Nanobody swaps against a bacterial acyl carrier protein

The binder covered a mostly helical surface of a bacterial acyl carrier protein, where exposed hydrophobic side chains lay among acidic ones. All structures here were computed, and every effect on binding is a model's judgment of the interface, not a measurement.

Target sequence: MDTRFEQILKSVAELPDEFEILAEQDLREDLDIDSLRLIDVVLGIEEEFNVELGEDALAKAKTAGQLWAEIAAVAAV

Starting nanobody: QVQLQESGGGLVQPGGSLRLSCAASGRTISNAVLSWFRQAPGKEREFVAVAFPSEGRTFYADSVQGRFTVSRDDAKNTVYLQMNSLKPEDTAVYYCAIIERAGPYIYKYYWGQGTQVTVSS

Predicted complex (target, then binder):
């Protein structure tokens, strides 16, 4: 997964820089990203990648890998 | 100085509708990210809907998709939440918030005081 995406997750979840984000990790249960933190993640993603995520991206993405797939589908880079 | 005042909560039967309002003062909302959250007793506050400054850009929680609509009236400095097909599990205190960037990937929330919505037969 993209290094910038992994850094956003670690920053919002307050995880150490050396923490390894794995695609199968559950955003809520494994990374402690609750619905409030998830909004921060979306805002950070849109700021970093200059993209607009789809309207149902929050409903579809349960894991880090699923969220990255939503970003990759719309990202210009 | 930013102040948010929710209104429009109340008691409604399952299948009913309510429209919540959130009037802002102390700043204009035209370039703000506006959101609705809710908190049921014994639960953590959860996301309901967000309206971005870009016209028509909204996100909804899966549990309310297709039933709730967030909208904004920048001239009235007010955000709305139209709630249709209400269910008992929608019972909660509903909070509106303005979300502002406070740094790289750091966001500050300005919360209203909340309005109670109760869905009960």
């Amino acid at each position: 997964m993209d290094t910038r995406f992994e850094q956003i997750l670690k920053s919002v979840a307050e995880l150490p820089d050396e923490f390894e984000i794995l695609a199968e990790q559950d955003l809520r249960e494994d990374l402690d990203i609750d619905s409030l933190r998830l909004i921060d993640v979306v805002l950070g993603i849109e700021e970093e990648f200059n993209v607009e995520l789809g309207e149902d991206a929050l409903a579809k993405a349960k894991t880090a890998g699923q969220l990255w797939a939503e970003i990759a589908a719309v990202a210009a880079v | 100085q930013v102040q948010l005042q929710e209104s429009g909560g109340g008691l409604v039967q399952p299948g009913g509708s309510l429209r919540l309002s959130c009037a802002a003062s102390g700043r204009t909302i035209s370039n703000a990210v506006l959101s609705w959250f809710r908190q049921a007793p014994g639960k953590e506050r959860e996301f309901v809907a967000v309206a971005f400054p870009s016209e028509g850009r909204t996100f909804y929680a899966d549990s309310v998709q297709g039933r709730f609509t967030v909208s904004r009236d920048d001239a009235k400095n007010t955000v709305y939440l139209q709630m249709n097909s209400l269910k008992p599990e929608d019972t909660a205190v509903y909070y509106c918030a303005i979300i502002e960037r406070a740094g790289p990937y750091i966001y500050k929330y300005y919360w209203g005081q909340g309005t109670q919505v109760t869905v009960s037969s």

Numbering runs sequentially along each chain, without an antibody scheme. Swaps are always in the binder, and the residues they contact are the target's. Each candidate was built on the incumbent, the best design so far, and compared with it.

1. P104R changed a CDR3 proline with no steady target contact. It rendered the binder neither more nor less potent in the prediction, and was not kept. The arginine formed a salt bridge with target Glu48, but an exposed ion pair may earn little against the cost of shedding water.

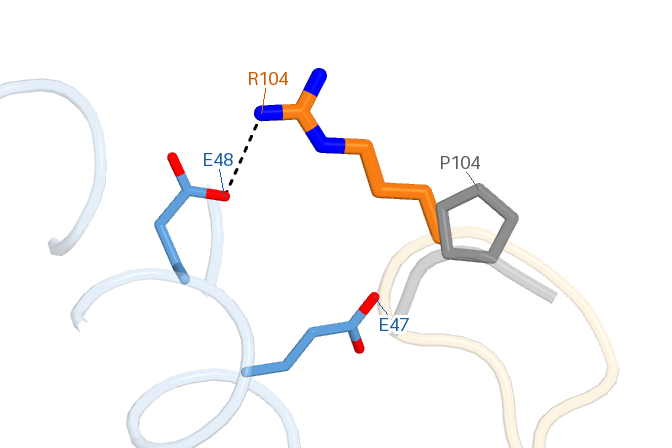
P104R near target Glu47 and Glu48, with the old side chain gray, the new one orange and target residues blue. The close-ups each come from a single predicted structure, whose polar contacts are dashed; some don't hold up in repeat predictions, and the text doesn't count them.

2. P104R+Y109H paired that swap with a change to CDR3 Tyr109, which lay against target Leu36 and hydrogen-bonded to Asp40. The model expected improved binding, and this became the incumbent. Arg104 again reached Glu48, while His109 kept both of the tyrosine's contacts. Since P104R alone had been neutral, the histidine probably made the difference, perhaps because its smaller ring fitted more easily.

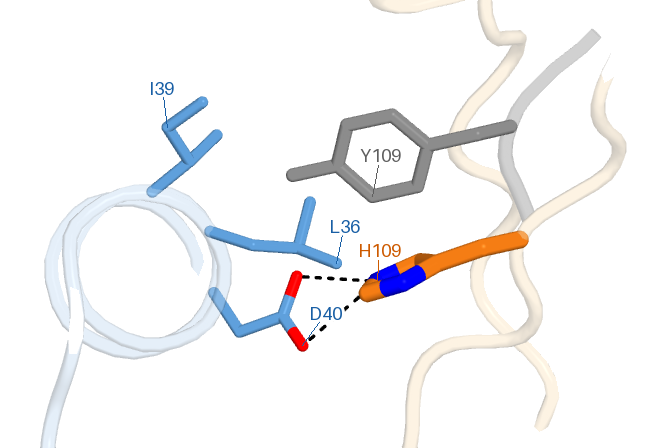
Y109H beside target Leu36, Ile39 and Asp40.

3. F52Y+Y105F altered CDR2 Phe52, which touched target Val42 and Leu43, and CDR3 Tyr105, which met Gln7, Ile8, Ser11 and Glu48. Neither incumbent nor candidate was the better predicted binder, so the incumbent stayed. Tyr52 gained a hydrogen bond to the backbone of Ile39, and Phe105 lost one to Glu48. The effects may have cancelled, or both may have been small.

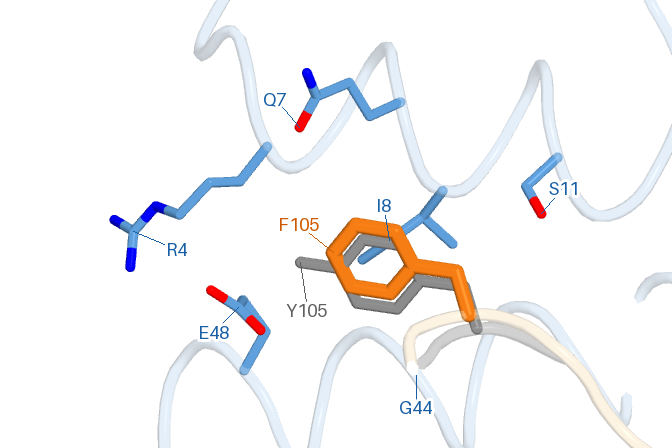
Y105F with target Gln7, Ile8, Ser11 and Glu48.

4. V50I enlarged a CDR2 valine resting against target Ile39. It left the binder about equally potent in the model and was set aside. The isoleucine touched the same residue, so its extra carbon apparently found nothing useful to bury.

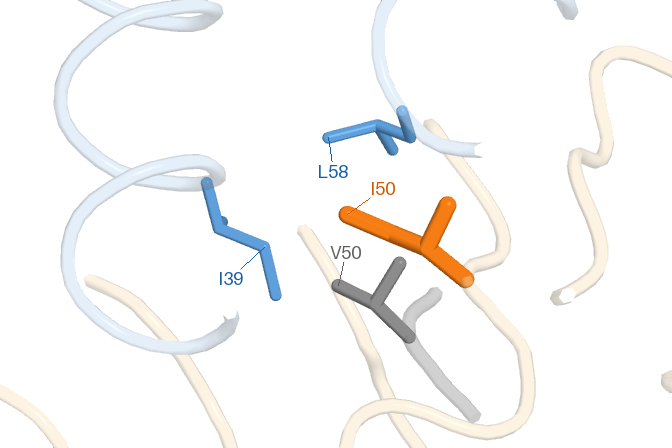
V50I near target Ile39 and Leu58.

5. I99Q replaced a CDR3 isoleucine that contacted target Ile39. Given this swap, the model expected improved binding, making it the new incumbent. Gln99 still touched Ile39, added contact with Leu36, and hydrogen-bonded to both the Leu36 backbone and Asp40. Glutamine likely suited this mixed site because its stem could lie against hydrophobic neighbors while its amide satisfied polar ones.

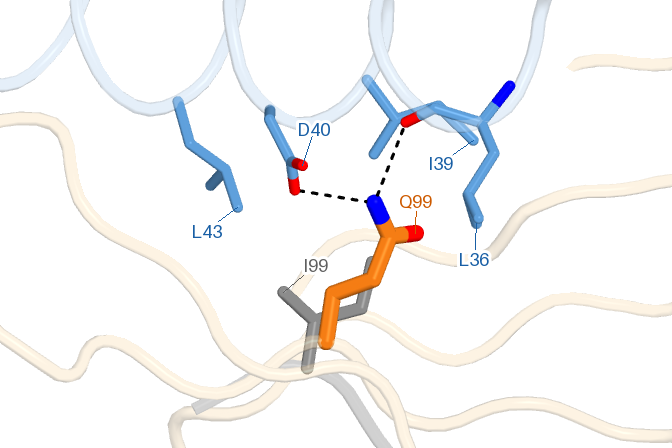
I99Q among target Leu36, Ile39, Asp40 and Leu43.

6. V33I+F52W enlarged CDR1 Val33, which touched target Ile39 and Leu43, and Phe52, which touched Val42. Of the two designs, the incumbent was the better predicted binder. Ile33 kept the same partners and Trp52 added Leu58, while binder Phe59 traded Gly54 for Ala59. Crowding is plausible, but neither swap can be singled out.

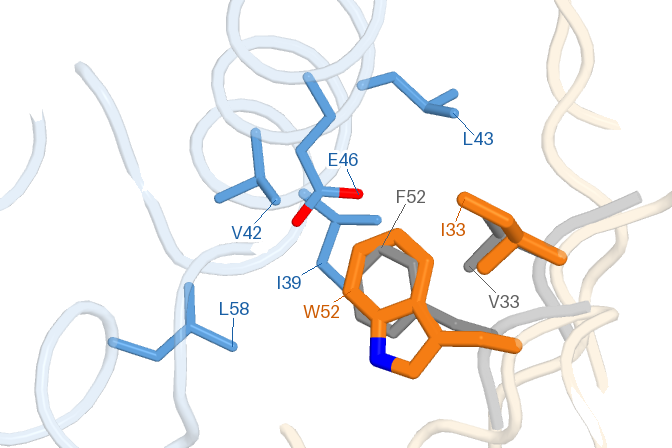
V33I+F52W with target Ile39, Val42, Leu43 and Leu58.

7. R57M+R104V removed two arginines. CDR2 Arg57 had formed a salt bridge with target Glu46, touched Glu52 and hydrogen-bonded to the Leu53 backbone, while Arg104 had paired with Glu48. The swaps rendered the binder less potent in the prediction. Met57 lay against Glu46 and Glu52 without polar bonds, and Val104 only grazed Ser11. Losing positive charge against this acidic surface probably hurt, more likely at position 57 given candidate 1.

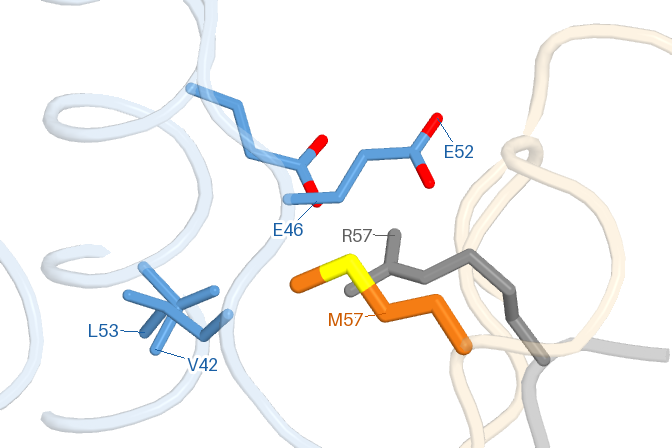
R57M near target Glu46, Glu52 and Leu53.

8. H109P replaced the histidine that touched target Leu36 and hydrogen-bonded to Asp40. The model expected greatly diminished binding. Proline hardly reached Leu36 and had no hydrogen to donate to Asp40. It may also have distorted CDR3, since binder Tyr105 lost contacts too.

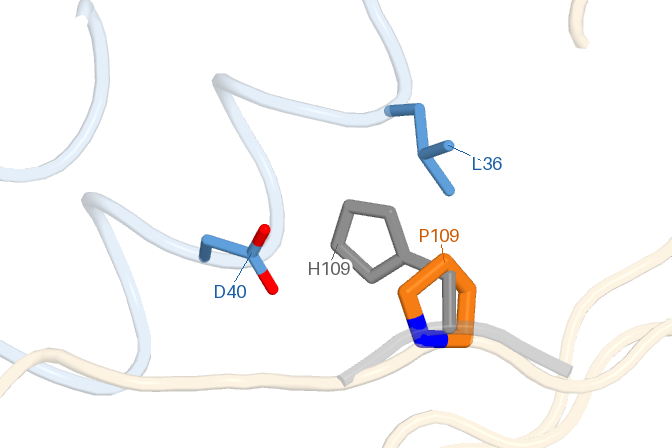
H109P beside target Leu36 and Asp40.

9. Y107Q+H109R changed that histidine along with CDR3 Tyr107, which lay across target Asp40, Leu43 and Gly44 and hydrogen-bonded to the Gly44 backbone. The incumbent was by far the better predicted binder. The model could not place the candidate reliably, leaving no contacts to interpret. Trading two rings for flexible chains may have cost the loop its fit.

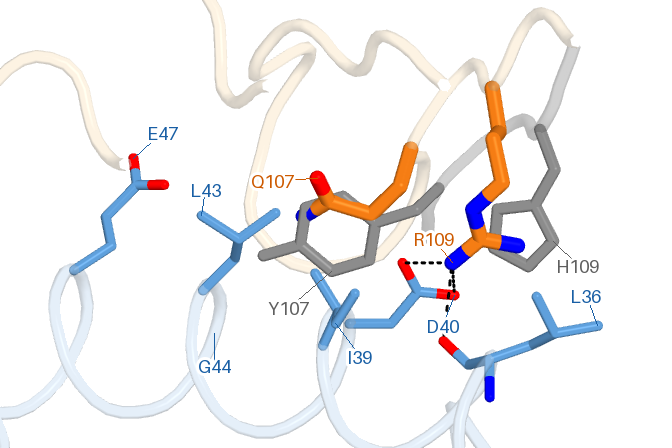
Y107Q+H109R with target Leu36, Asp40, Leu43 and Gly44.

10. Y107F+H109Y changed the same two residues over target Leu36, Asp40, Leu43 and Gly44, this time keeping both aromatic. The pair rendered the binder far less potent in the prediction. Again no trustworthy binding arrangement emerged, so contacts could not explain the loss.

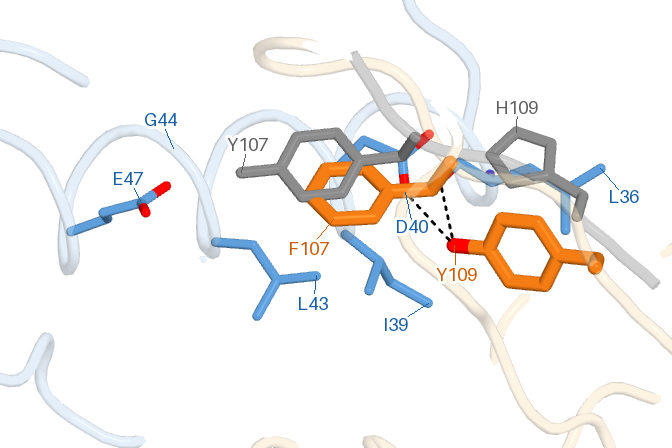
Y107F+H109Y with target Leu36, Asp40, Leu43 and Gly44.

11. Y107F alone removed the hydroxyl from the ring that lay over target Asp40, Leu43 and Gly44. The model expected improved binding, and this became the incumbent. Phe107 lost the Gly44 hydrogen bond and the Leu43 contact but reached Val12, while binder Arg101 gained Leu43 and a salt bridge with Glu48. A nonpolar ring probably settled better between the helices. This also implicated H109Y in candidate 10, although tyrosine had been tolerated there in the starting loop.

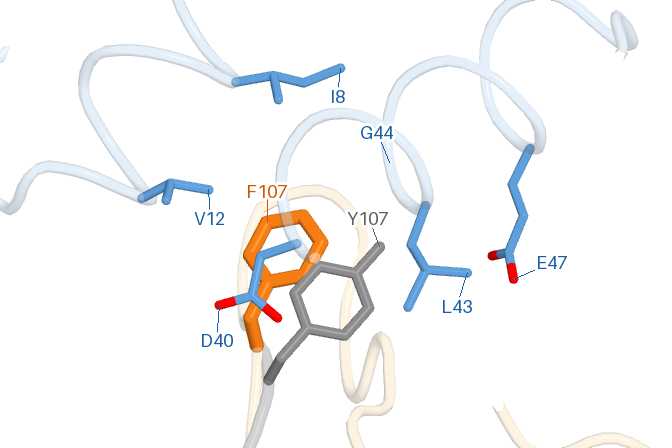
Y107F among target Val12, Asp40, Leu43 and Gly44.

12. R57N+F59K changed Arg57, now paired with target Glu46 and Glu52, and CDR2 Phe59, which covered Gly54, Glu55 and Leu58. The incumbent was the better predicted binder. Asn57 hydrogen-bonded to Glu46, while Lys59 took over the Glu46 salt bridge and the bond to the Leu53 backbone. These apparently did not make up for the lost ring and the Glu52 ion pair.

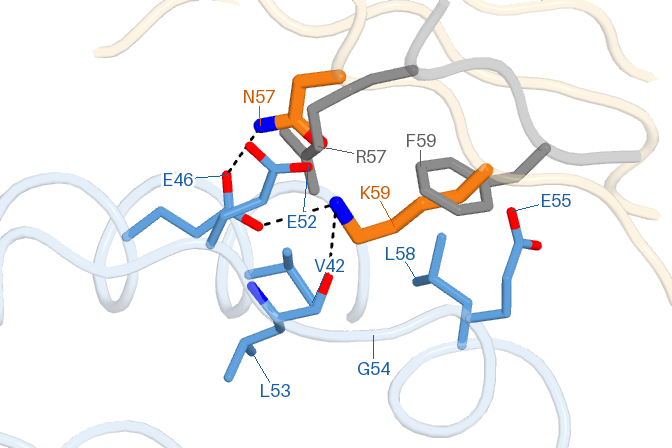
R57N+F59K near target Glu46, Glu52, Leu53 and Leu58.

13. L34A+F59K shortened CDR1 Leu34, which had no steady target contact, and again replaced the ring over target Gly54, Glu55 and Leu58. The swaps rendered the binder far less potent in the model. Ala34 made no lasting contact either, Lys59 merely brushed Asp56, and binder Arg57 lost its bond to the Leu53 backbone. Leu34 may have supported the loops from within the nanobody.

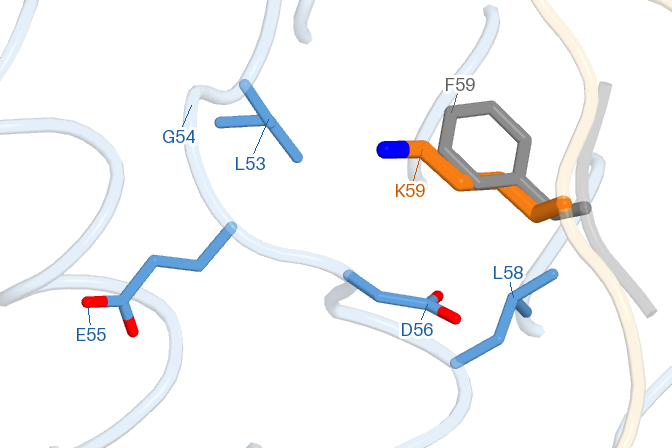
F59K with target Gly54, Glu55, Asp56 and Leu58.

14. F59K by itself tested the loss of that ring's contacts with target Gly54, Glu55 and Leu58. The model expected diminished binding. Lys59 scarcely touched Ala59, and binder Arg57 again lost its backbone bond. This patch seemed to prefer a flat hydrophobic face to a charge. The drop was smaller than in candidate 13, suggesting that L34A had done harm of its own.

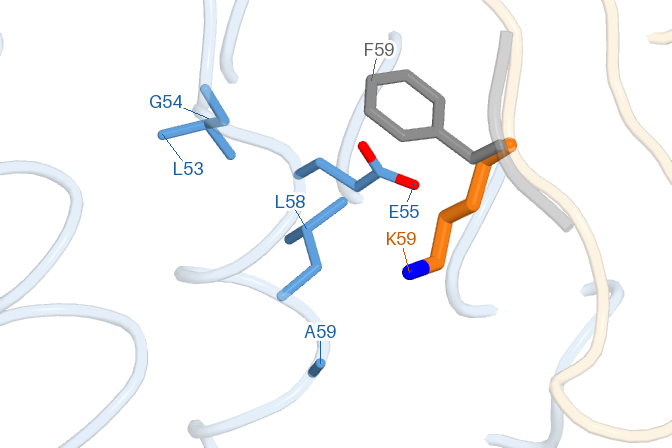
F59K near target Gly54, Glu55, Leu58 and Ala59.

15. V33E+Y105F changed Val33, against target Leu43, and Tyr105, against Gln7 and Ile8. Of the two designs, the incumbent was much the better predicted binder. Glu33 still touched Leu43, and Phe105 kept its partners and added Ser11. A carboxylate beside a leucine on an acidic surface was the likelier problem, since Y105F had been part of a neutral pair, but neither swap was tested alone.

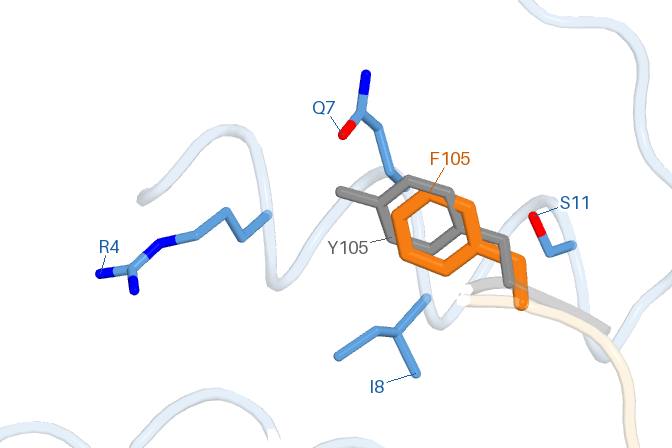
Y105F beside target Gln7, Ile8 and Ser11.

16. Q99R replaced the glutamine that touched target Leu36 and Ile39 and hydrogen-bonded to Asp40 and the Leu36 backbone. It rendered the binder far less potent in the prediction. Arg99 kept the backbone bond and formed a salt bridge with Asp40, but no longer nestled against Leu36, and binder Arg101 lost close contact with Leu43 and Glu47. Arginine was probably too large for the site, despite its complementary charge.

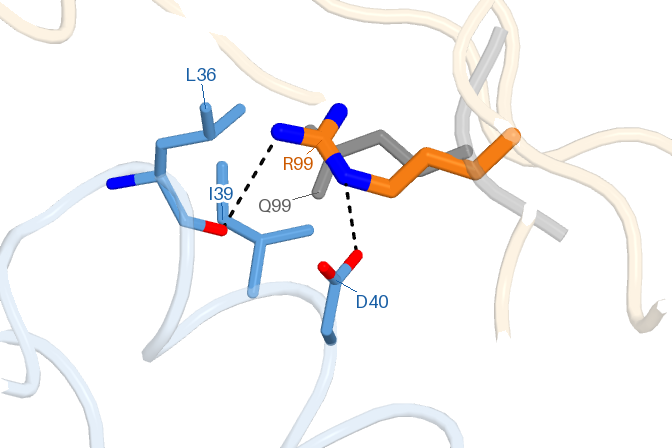
Q99R among target Leu36, Ile39 and Asp40.

17. F59K+I106T combined removal of the ring over target Gly54, Glu55 and Leu58 with a change to CDR3 Ile106, which had no steady contact. The model expected diminished binding. Lys59 touched Glu55 and Leu58 and hydrogen-bonded to the Glu55 backbone, while Thr106 stayed unengaged. The result resembled F59K alone, so the threonine seemed to matter little.

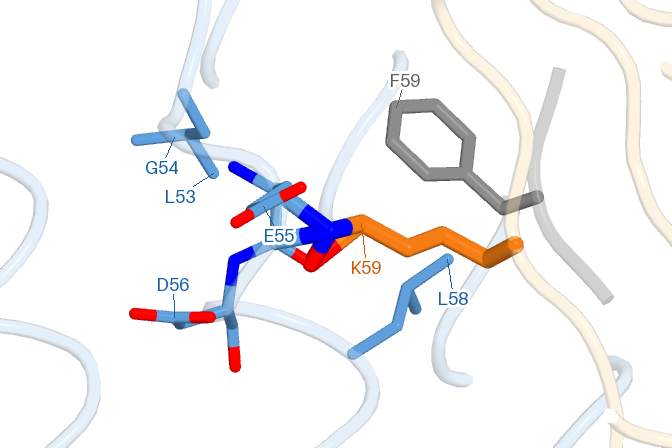
F59K with target Gly54, Glu55 and Leu58.

18. Q99G removed the side chain that met target Leu36, Ile39 and Asp40. The incumbent was the better predicted binder. Glycine lost both hydrogen bonds and only skimmed Leu43. Binder Val33, Phe37 and Phe52 picked up hydrophobic contacts, but these apparently could not replace the amide.

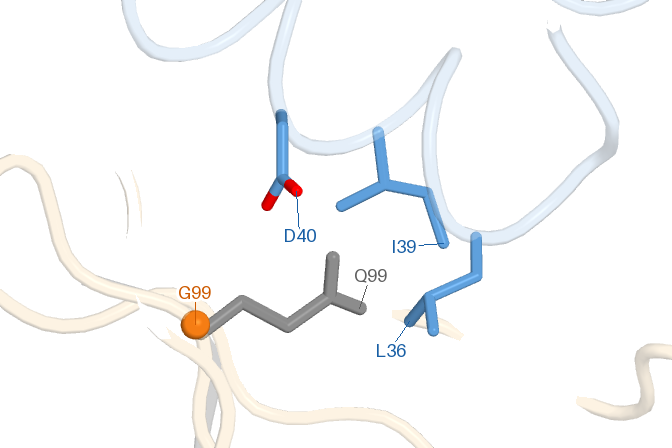
Q99G near target Leu36, Ile39 and Asp40.

The best design was candidate 11, carrying I99Q+P104R+Y107F+Y109H, all in CDR3. It was predicted to bind far better than the start, with moderate confidence in the modelled interface.

Final sequence: QVQLQESGGGLVQPGGSLRLSCAASGRTISNAVLSWFRQAPGKEREFVAVAFPSEGRTFYADSVQGRFTVSRDDAKNTVYLQMNSLKPEDTAVYYCAIQERAGRYIFKHYWGQGTQVTVSS

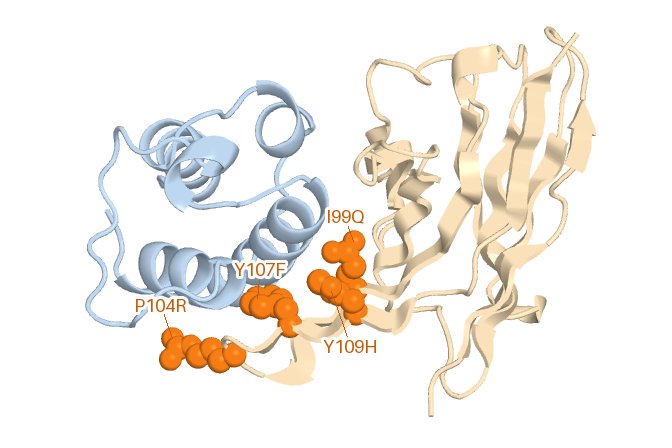
The final complex, with the target pale blue, the binder pale orange and side chains that differ from the start as orange spheres.

The predictions favored a close fit along the target helix bearing Leu36, Ile39, Asp40 and Leu43. On the binder, that meant glutamine at 99 and histidine at 109, both hydrogen-bonding to target Asp40, and phenylalanine at 107 reaching target Val12. Binder Val33, Phe37, Phe47, Val50, Phe52 and Trp111 supplied the surrounding hydrophobic contact. At the edges, the favored design kept Phe59 over target Leu58, Arg57 against target Glu46 and Glu52, and Arg101 against target Glu47 and Glu48. Arg101 was never varied, and Arg104 added little alone.

The predictions argued against arginine or glycine at binder position 99, proline or a return to tyrosine at 109, and lysine at 59. Less certainly, they disfavored an acid at 33, extra bulk at 33 and 52 together, and trimming Leu34. Even on this acidic target, an added salt bridge did not compensate for a poorer modelled fit.